# Lecture Notes: How Mutations in an Antibody Fv Change Its Modelled Fit to an FxLYD Domain

The target is an FxLYD domain-containing protein from Nitrosotalea, a genus of ammonia-oxidizing archaea; the sequence shown may be only one domain of it.

Target sequence: MPTFSFSNMTCTEGVGNVLLTGQFNNNDTFYSVIFLKMLIQDKNGNDLATGYGNISDIKPHESKIFHAITRFSGSFSSCTVQVDNVIPK

The binder is an antibody Fv, with a heavy chain (HC) and a light chain (LC). Residues are numbered sequentially along each chain.

Starting design: VH: EVQLVESGGGLVQPGGSLRLSCAASGFSIDDLSMHWVRQAPGKGLEWVASILPLAGATYYADSVKGRFTISADTSKNTAYLQMNSLRAEDTAVYYCARFPPPGMPGDPSYWGQGTLVTVSS VL: DIQMTQSPSSLSASVGDRVTITCRASQSIGGYLAWYQQKPGKAPKLLIYSASTLQSGVPSRFSGSRSGTDFTLTISSLQPEDFATYYCQQQMIYSPRTFGQGTKVEIK

Here is the predicted structure of the unmutated complex.
Amino acid sequence: MPTFSFSNMTCTEGVGNVLLTGQFNNNDTFYSVIFLKMLIQDKNGNDLATGYGNISDIKPHESKIFHAITRFSGSFSSCTVQVDNVIPK
Amino acid sequence: EVQLVESGGGLVQPGGSLRLSCAASGFSIDDLSMHWVRQAPGKGLEWVASILPLAGATYYADSVKGRFTISADTSKNTAYLQMNSLRAEDTAVYYCARFPPPGMPGDPSYWGQGTLVTVSS
Amino acid sequence: DIQMTQSPSSLSASVGDRVTITCRASQSIGGYLAWYQQKPGKAPKLLIYSASTLQSGVPSRFSGSRSGTDFTLTISSLQPEDFATYYCQQQMIYSPRTFGQGTKVEIK
């Protein structure tokens, strides 16, 4: 079972930004903060933009809805997220 | 020019309700977060609530959870704070503000001029 | 939760003095910190964002710096209009405790 997993992710375009909404699943210890790094890429896999989000006070075996955002205008092909850093409780 | 204008403050009894409005101009509220920050007389700044209008995601300080509701009407470019079950310690000037998204340098912060809420018998 | 500890809570200074105000973050926030000036009856005014970037229209006597989780606002030569209360705000995460408690700078 992965330490952290993501599910139900959706990217939505706003004015000059992209919002990523998803579900984060914690299969590890209690964390005060999970820092997220979001990535926007074109169809050729080139990085277009980097975004950020976080999750606070997430208990073992808890799932939370999270949001990440990046400043971006234009066309993109993929919108992904990964854990960047953590702060234990 | 970016402008935030709060309204709806006033005198209310403990246990009462009040709805604050924050009308924004010079930017669209649906692409960034909006915030309410309060300041009790002679005290410091206290974050109250935030909304990501594009997603409808909301965040609250523990002191107001279950009593206050932040919302947005993107068609009116306006954010709201519904305050219920008001207490004397909720007495403050309430500012709406726009802060940069987390981890995104280069964006200035903007503040309204504030609206006073007084909760008194 | 990230907490900001600001010091001192108040200080007295004369026009022309060099003034230094500090904030410490309870956890890493990178350089995502803003400094505000607030005068009585007014909303906070942004001075510095991203720890050290001066906001447009702010005099160059204001500067910001970072060392790890310690952040400093410096006024190189205090002017009469600088007597105010100053706040730091972390901008790394959405958090209930984003602001320091404030530093009141008073005329000596």

Every structure and every verdict on binding here is computed; nothing has been measured.

In the starting model, the binder covers a mostly stranded surface of the target. HC Asp31, in CDR-H1, packs against target Val15 and forms a backbone hydrogen bond to Asn17. In CDR-H2, HC Leu54 lies against Gly14 and Leu19, while HC Leu52 covers His67. In CDR-H3, HC Asp107 forms a salt bridge with target Arg71, although HC Arg98 brings a like charge close to the same residue. The light chain adds LC Met92 on target Phe35 and LC Ile93 on Val33, Phe35 and Asn54. The site therefore mixes apolar patches, polar groups and a positive charge.

In each round, mutations are made to the best design so far, and the result is compared with it.

## 1. HC Leu32Ser and HC Leu54Tyr

As a variant of the best design so far, the double mutant is predicted to be a weaker binder of the target. It is not carried forward. Before the change, HC Leu54 packs on target Gly14 and Leu19, while HC Leu32 makes only slight contact with Arg71. The variant has no reliable modelled pose, so its new contacts are unknown. One inference is that tyrosine's bulk and hydroxyl suit the Leu54 position less well than a compact apolar chain, but the two mutations are not separated.

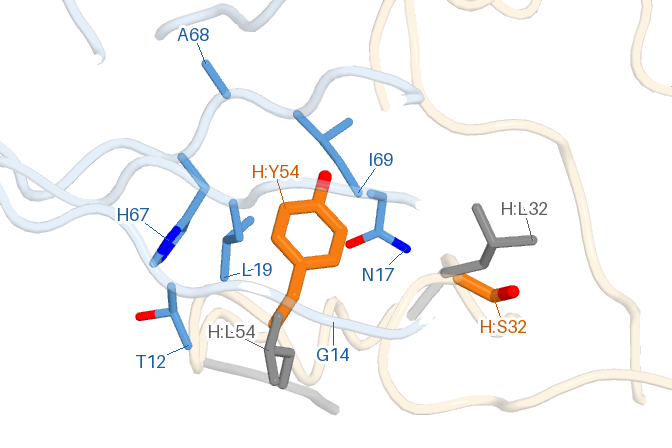
HC Leu54Tyr and HC Leu32Ser, laid onto the earlier design's pose, with the old side chains in gray, the new ones in orange and target residues including Gly14, Leu19 and His67 in blue. Dashes in these pictures mark polar contacts in a single prediction; some don't hold up in repeat predictions, and the text doesn't count them.

## 2. HC Asp31Tyr and HC Asp107Trp

Grafting these two mutations onto the best design so far is predicted to loosen its grip on the target, so the design stays as it was. HC Asp31 starts out against target Val15, with its backbone bonded to Asn17, and HC Asp107 forms a salt bridge with Arg71. No dependable pose shows what replaces these contacts. A likely factor is charge: tryptophan cannot form the salt bridge that Asp107 offers Arg71.

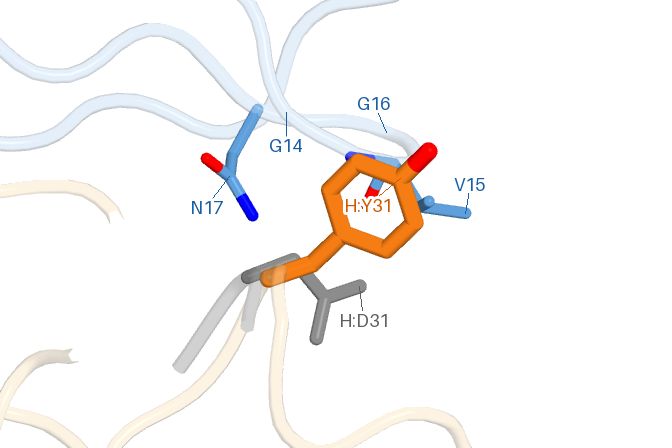
HC Asp31Tyr laid onto the earlier design's pose, near target Gly14, Val15, Gly16 and Asn17.

## 3. HC Tyr59His, LC Tyr32Leu and LC Ile93Trp

Judged against the best design so far, the triple mutant's hold on the target is predicted to be looser, and it is set aside. LC Ile93, in CDR-L3, has the most to lose, since it packs on target Val33, Phe35 and Asn54. HC Tyr59 and LC Tyr32 have only marginal contacts, with His67 and Tyr52 respectively. Tryptophan is much larger than isoleucine and may not fit the same space. Without a trustworthy pose, that remains an inference, and any of the three mutations could be responsible.

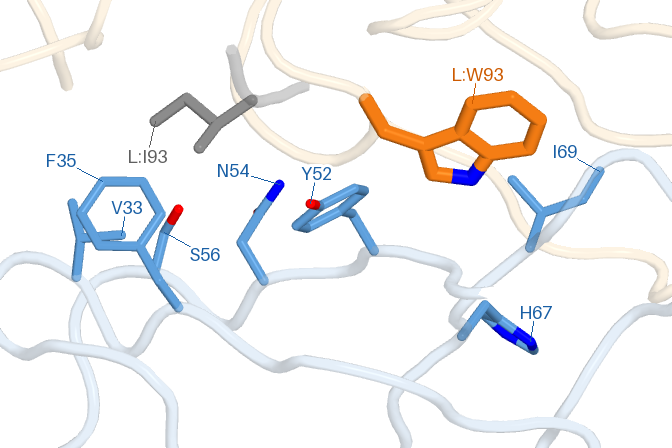
LC Ile93Trp laid onto the earlier design's pose, with target residues including Val33, Phe35 and Asn54.

## 4. HC Leu54Tyr and HC Gly103Val

Once HC Leu54Tyr and HC Gly103Val are introduced, the interaction between this binder and the target is predicted to weaken. The best design so far is unchanged. Tyrosine again replaces the leucine that packs on target Gly14 and Leu19, this time with a different partner. HC Gly103, in CDR-H3, has only a glancing contact with Tyr52. Valine adds bulk there and may restrict a flexible loop, but the model gives no clear pose to test this.

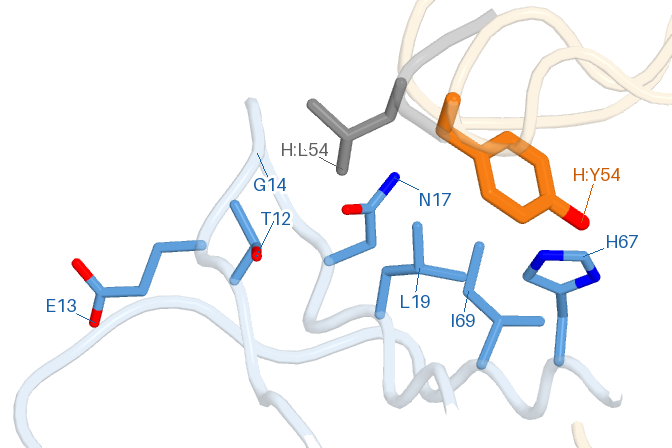
HC Leu54Tyr beside target residues including Gly14, Leu19 and His67.

## 5. HC Leu32Tyr, HC Leu52Tyr and HC Tyr59Glu

As a variant of the best design so far, this triple mutant is predicted to be a weaker binder of the target, and it is dropped. HC Leu52 packs on target His67, HC Tyr59 lightly touches the same histidine, and HC Leu32 lies near Arg71. At position 52, tyrosine exchanges a compact apolar side chain for a larger one with a polar hydroxyl, which may disturb the packing. The new pose is too uncertain to confirm this or to divide the effect among the three.

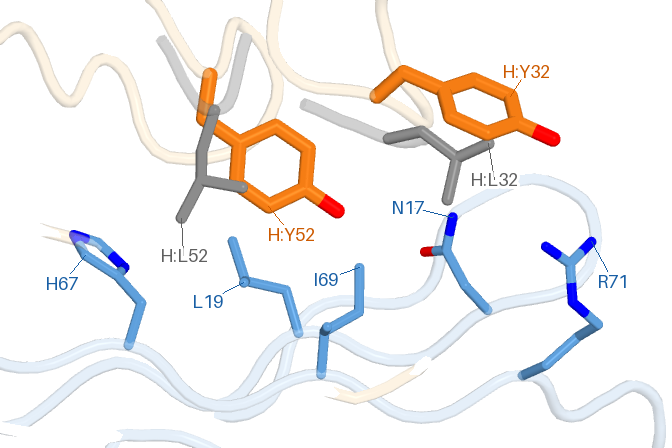
HC Leu52Tyr and HC Leu32Tyr near target Asn17, Leu19, His67, Ile69 and Arg71.

## 6. HC Leu52Pro and LC Ile93Leu

Grafting this pair onto the best design so far is predicted to loosen its grip on the target, and neither mutation is kept. HC Leu52 loses the side chain that packs on target His67, and proline is both smaller and more rigid. LC Ile93Leu is gentler, since both residues are apolar and similar in size. The proline is therefore the more natural suspect, but with no firm pose and no separate test, the cause stays open.

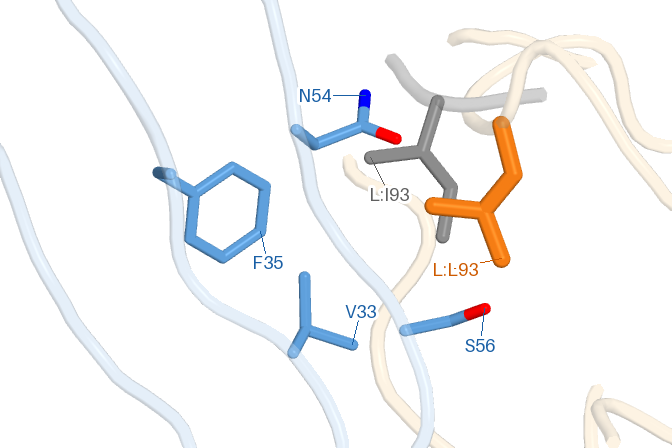
LC Ile93Leu near target Val33, Phe35, Asn54 and Ser56.

## 7. HC Asp31Gln and HC Asp107Tyr

Judged against the best design so far, the variant's hold on the target is predicted to be looser, and the earlier design remains in place. Both positions lose a negative charge. HC Asp107 starts with a salt bridge to target Arg71, which neutral tyrosine cannot replace. HC Asp31 starts with packing on Val15 and a backbone hydrogen bond to Asn17. Loss of charge is a reasonable explanation, though the variant's own contacts cannot be read with confidence.

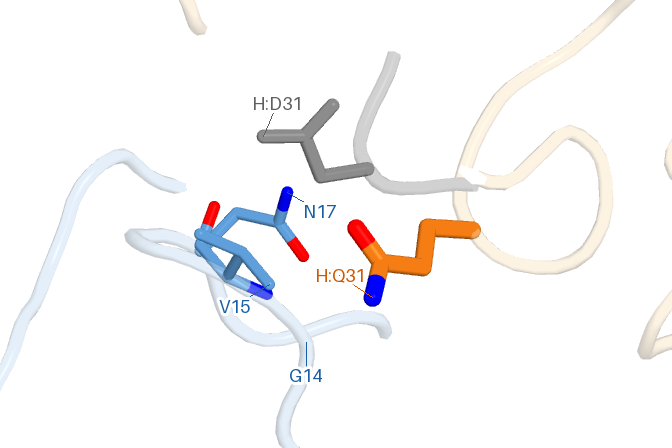
HC Asp31Gln near target Gly14, Val15 and Asn17.

## 8. LC Ile93Leu and LC Tyr94Asp

Once LC Ile93Leu and LC Tyr94Asp are introduced, the interaction between this binder and the target is predicted to strengthen greatly. The pair becomes part of the best design so far. LC Tyr94 previously made slight contact with target Asn54. LC Asp94 now packs on His67, and its side chain hydrogen-bonds to both the side chain and the backbone of that histidine; its own backbone bonds to Asn54. LC Leu93 moves from Val33 and Phe35 to His67, Ala68 and Ile69, and gains a backbone hydrogen bond to Asn54.

Elsewhere, HC Asp31 gains a salt bridge with Arg71, while HC Ala55 and HC Ala57 lose packing. A small, charged, hydrogen-bonding side chain plausibly suits the site beside His67, but the two mutations arrive together.

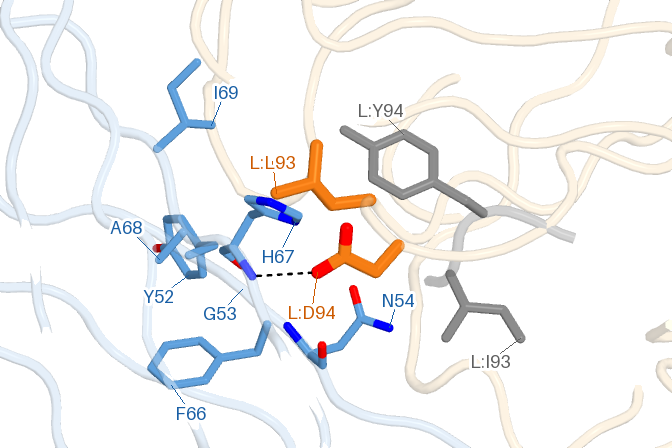
LC Ile93Leu and LC Tyr94Asp, with the old binder laid onto the new pose, near target residues including Asn54, His67 and Ala68.

## 9. LC Gln27His and LC Met92Phe

As a variant of the best design so far, this pair is predicted to be a much weaker binder of the target, and it is rejected. LC Gln27, in CDR-L1, only grazes target Ser32 and Asp57, whereas LC Met92 packs on Phe35 and Asn54. Phenylalanine keeps the apolar character of position 92 but replaces a flexible chain with a rigid ring. No reliable pose emerges, so the contacts do not explain the size of the drop.

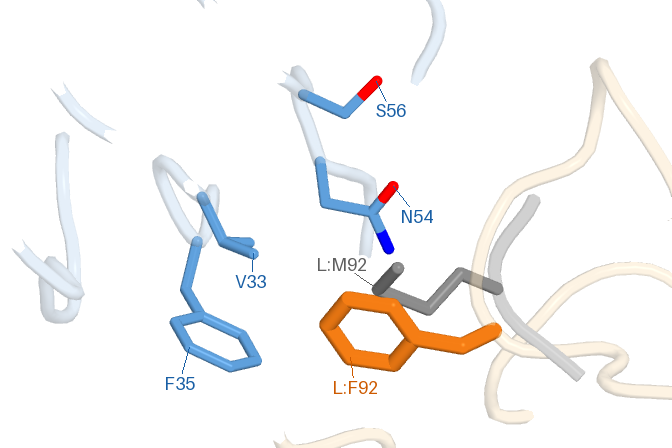
LC Met92Phe near target Val33, Phe35, Asn54 and Ser56.

## 10. HC Met104Phe, LC Gln27His and LC Met92Phe

Grafting all three onto the best design so far is predicted to loosen its grip on the target severely, and the design stays as it was. Yet several contacts look good. HC Phe104 keeps the packing on target Ile69, Thr70 and Arg71; LC His27 packs on and hydrogen-bonds to Asp57; and LC Phe92 adds Val33. On the other side, HC Asp31 loses its salt bridge with Arg71 and its backbone bond to Asn17. The lost charge pair may contribute, but the contact list does not fully account for so large a fall.

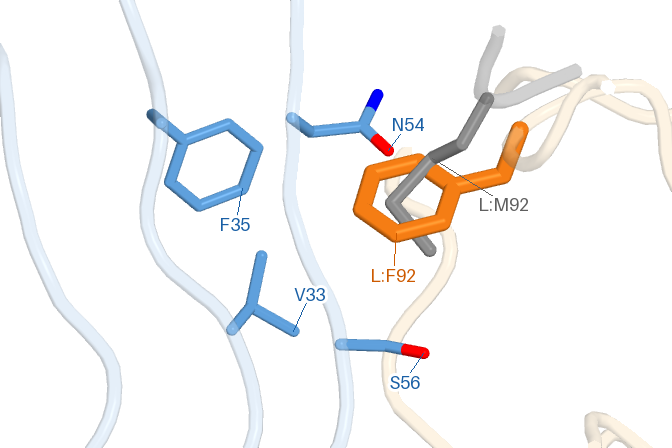
LC Met92Phe near target Val33, Phe35, Asn54 and Ser56.

## 11. HC Asp30Thr and HC Asp31Tyr

Judged against the best design so far, this variant's hold on the target is predicted to be far looser, and it is discarded. Both aspartates form backbone hydrogen bonds to target Asn17, and HC Asp31 also has a salt bridge with Arg71. Afterwards, HC Thr30 has no lasting contact, while HC Tyr31 packs on Thr12 and Gly14 instead. The new aromatic packing apparently does not repay the lost charge pairing and hydrogen bonds, although the share of each mutation is unknown.

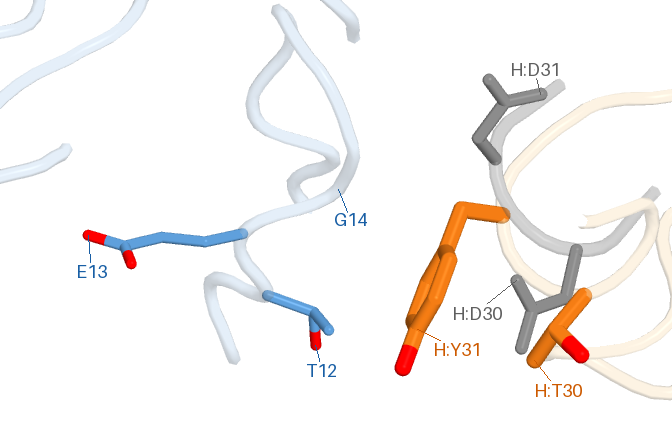
HC Asp31Tyr and HC Asp30Thr, with the old binder laid onto the new pose, near target Thr12, Glu13 and Gly14.

## 12. HC Met104Phe and LC Met92Phe

Once these two phenylalanines are introduced, the interaction between this binder and the target is predicted to weaken sharply. Neither is retained. HC Phe104 keeps target Thr70 and Arg71 but loses Ile69. LC Phe92 packs on Val33 and Phe35 and gains a backbone hydrogen bond to Asn54, while neighbouring LC Leu93 loses its own backbone bond to Asn54 and its packing on Ile69. Reduced apolar contact with Ile69 may matter, but the gains and losses are too mixed to explain the whole drop.

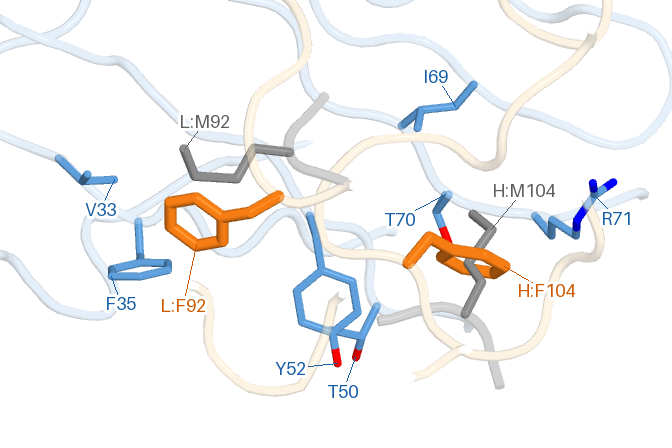
LC Met92Phe and HC Met104Phe near target residues including Val33, Phe35, Ile69 and Arg71.

## 13. HC Pro102Tyr and HC Met104Phe

As a variant of the best design so far, this pair is predicted to be a stronger binder of the target, and it is carried forward. HC Pro102 barely meets target Tyr52. HC Tyr102 packs on Tyr52 and Gly53, and its side chain hydrogen-bonds to Asn54, including its backbone. HC Phe104 gives up Thr70 but adds Tyr52 to its packing on Ile69 and Arg71. Tyrosine offers both an aromatic surface and a hydroxyl, which plausibly suits this mixed patch. The pair is not tested singly, so the credit is shared.

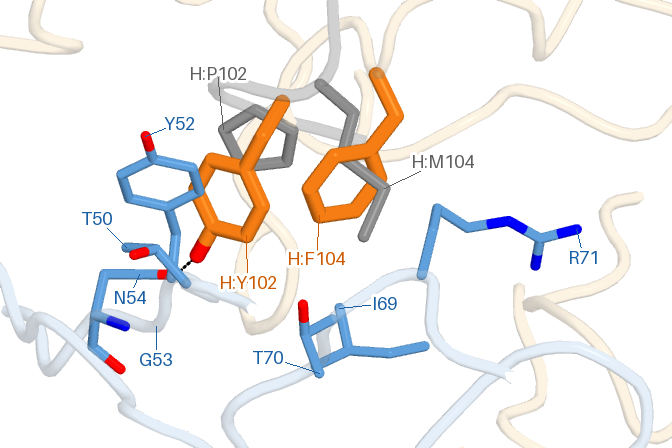
HC Met104Phe and HC Pro102Tyr near target residues including Tyr52, Asn54, Ile69 and Arg71.

## 14. HC Pro108Glu, LC Gln27His and LC Met92Phe

Grafting these three onto the best design so far is predicted to improve its grip on the target, and all are kept. HC position 108 has no steady target contact before or after. LC Gln27 gives up a side-chain hydrogen bond to the Ser32 backbone; LC His27 packs on Ser32, Val33 and Asp57 and hydrogen-bonds to Asp57. LC Phe92 adds Val33 to Phe35 and Asn54. In exchange, HC Tyr102 loses its hydrogen bonds to Asn54.

Histidine can pair well with an acidic residue, but the light-chain pair fared badly in rounds 9 and 10. Either the changed heavy chain or HC Pro108Glu may make the difference; the contacts do not say which.

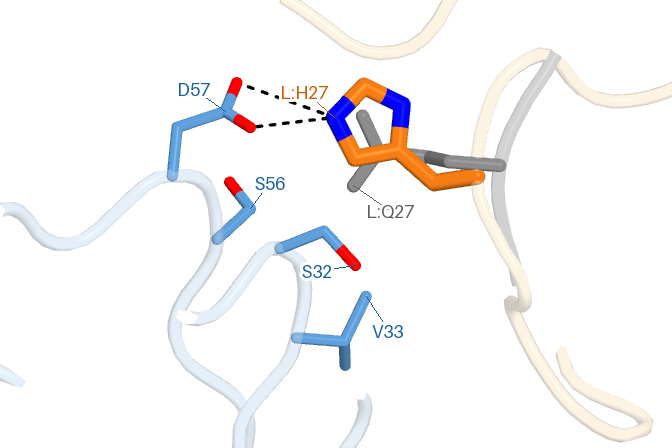
LC Gln27His near target Ser32, Val33, Ser56 and Asp57.

## 15. HC Tyr102Pro and LC Leu93Phe

Judged against the best design so far, this variant's hold on the target is predicted to be far looser, and it is not adopted. HC Tyr102 packs on target Tyr52; proline leaves no steady contact there. LC Leu93 packs on His67 and Ala68, whereas LC Phe93 turns to Val33, Asn54 and Ser56. LC Ser28 and LC Tyr32 also lose their packing on Ile87 and Phe35. The larger ring at position 93 probably disrupts its surroundings, but the loss of HC Tyr102 may weigh just as much.

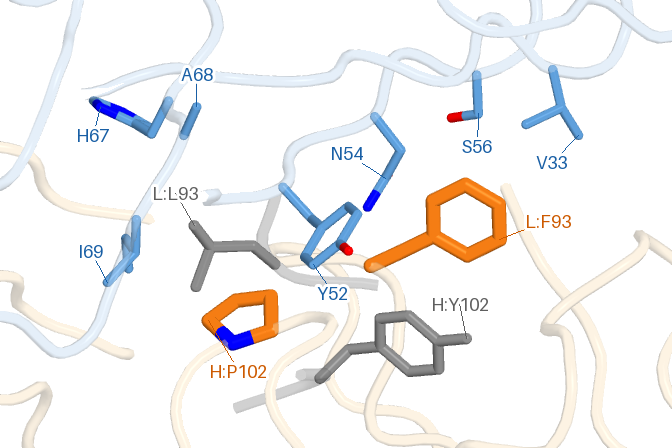
LC Leu93Phe and HC Tyr102Pro near target residues including Tyr52, Asn54, His67 and Ala68.

## What this target wants from a binder

The best design overall is the one from round 14, predicted to bind far more strongly than the starting design.

Final design: VH: EVQLVESGGGLVQPGGSLRLSCAASGFSIDDLSMHWVRQAPGKGLEWVASILPLAGATYYADSVKGRFTISADTSKNTAYLQMNSLRAEDTAVYYCARFPPYGFPGDESYWGQGTLVTVSS VL: DIQMTQSPSSLSASVGDRVTITCRASHSIGGYLAWYQQKPGKAPKLLIYSASTLQSGVPSRFSGSRSGTDFTLTISSLQPEDFATYYCQQQFLDSPRTFGQGTKVEIK

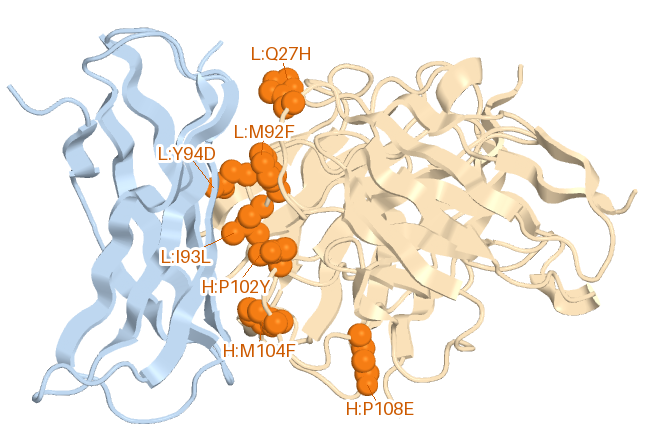
The whole final complex, with the target in pale blue, the binder in pale orange and the side chains that differ from the start as orange spheres.

The predictions favor a small acidic residue at LC 94, where Asp94 engages target His67, beside a medium-sized apolar residue at LC 93. Leucine there succeeds alongside Asp94, but not in round 6 without it; both larger aromatics tried at 93 come in losing combinations.

On the heavy chain, they favor leucine at 52 and 54, facing Leu19, His67 and Gly14, and aspartate at 31, near Val15 and Asn17. Every replacement tried at these positions belongs to a weaker variant. Aspartate at HC 107 also looks worth keeping near Arg71, though the final pose no longer shows that salt bridge among its main contacts.

Aromatic residues at HC 102 and 104 suit the area around Tyr52, Ile69 and Arg71 when introduced together. LC His27 and LC Phe92 appear to depend on context: they lose in earlier backgrounds and win only in round 14. The cautions are to avoid bulk at LC 93, to avoid removing negative charge near Arg71, and to avoid judging a mutation apart from its partners.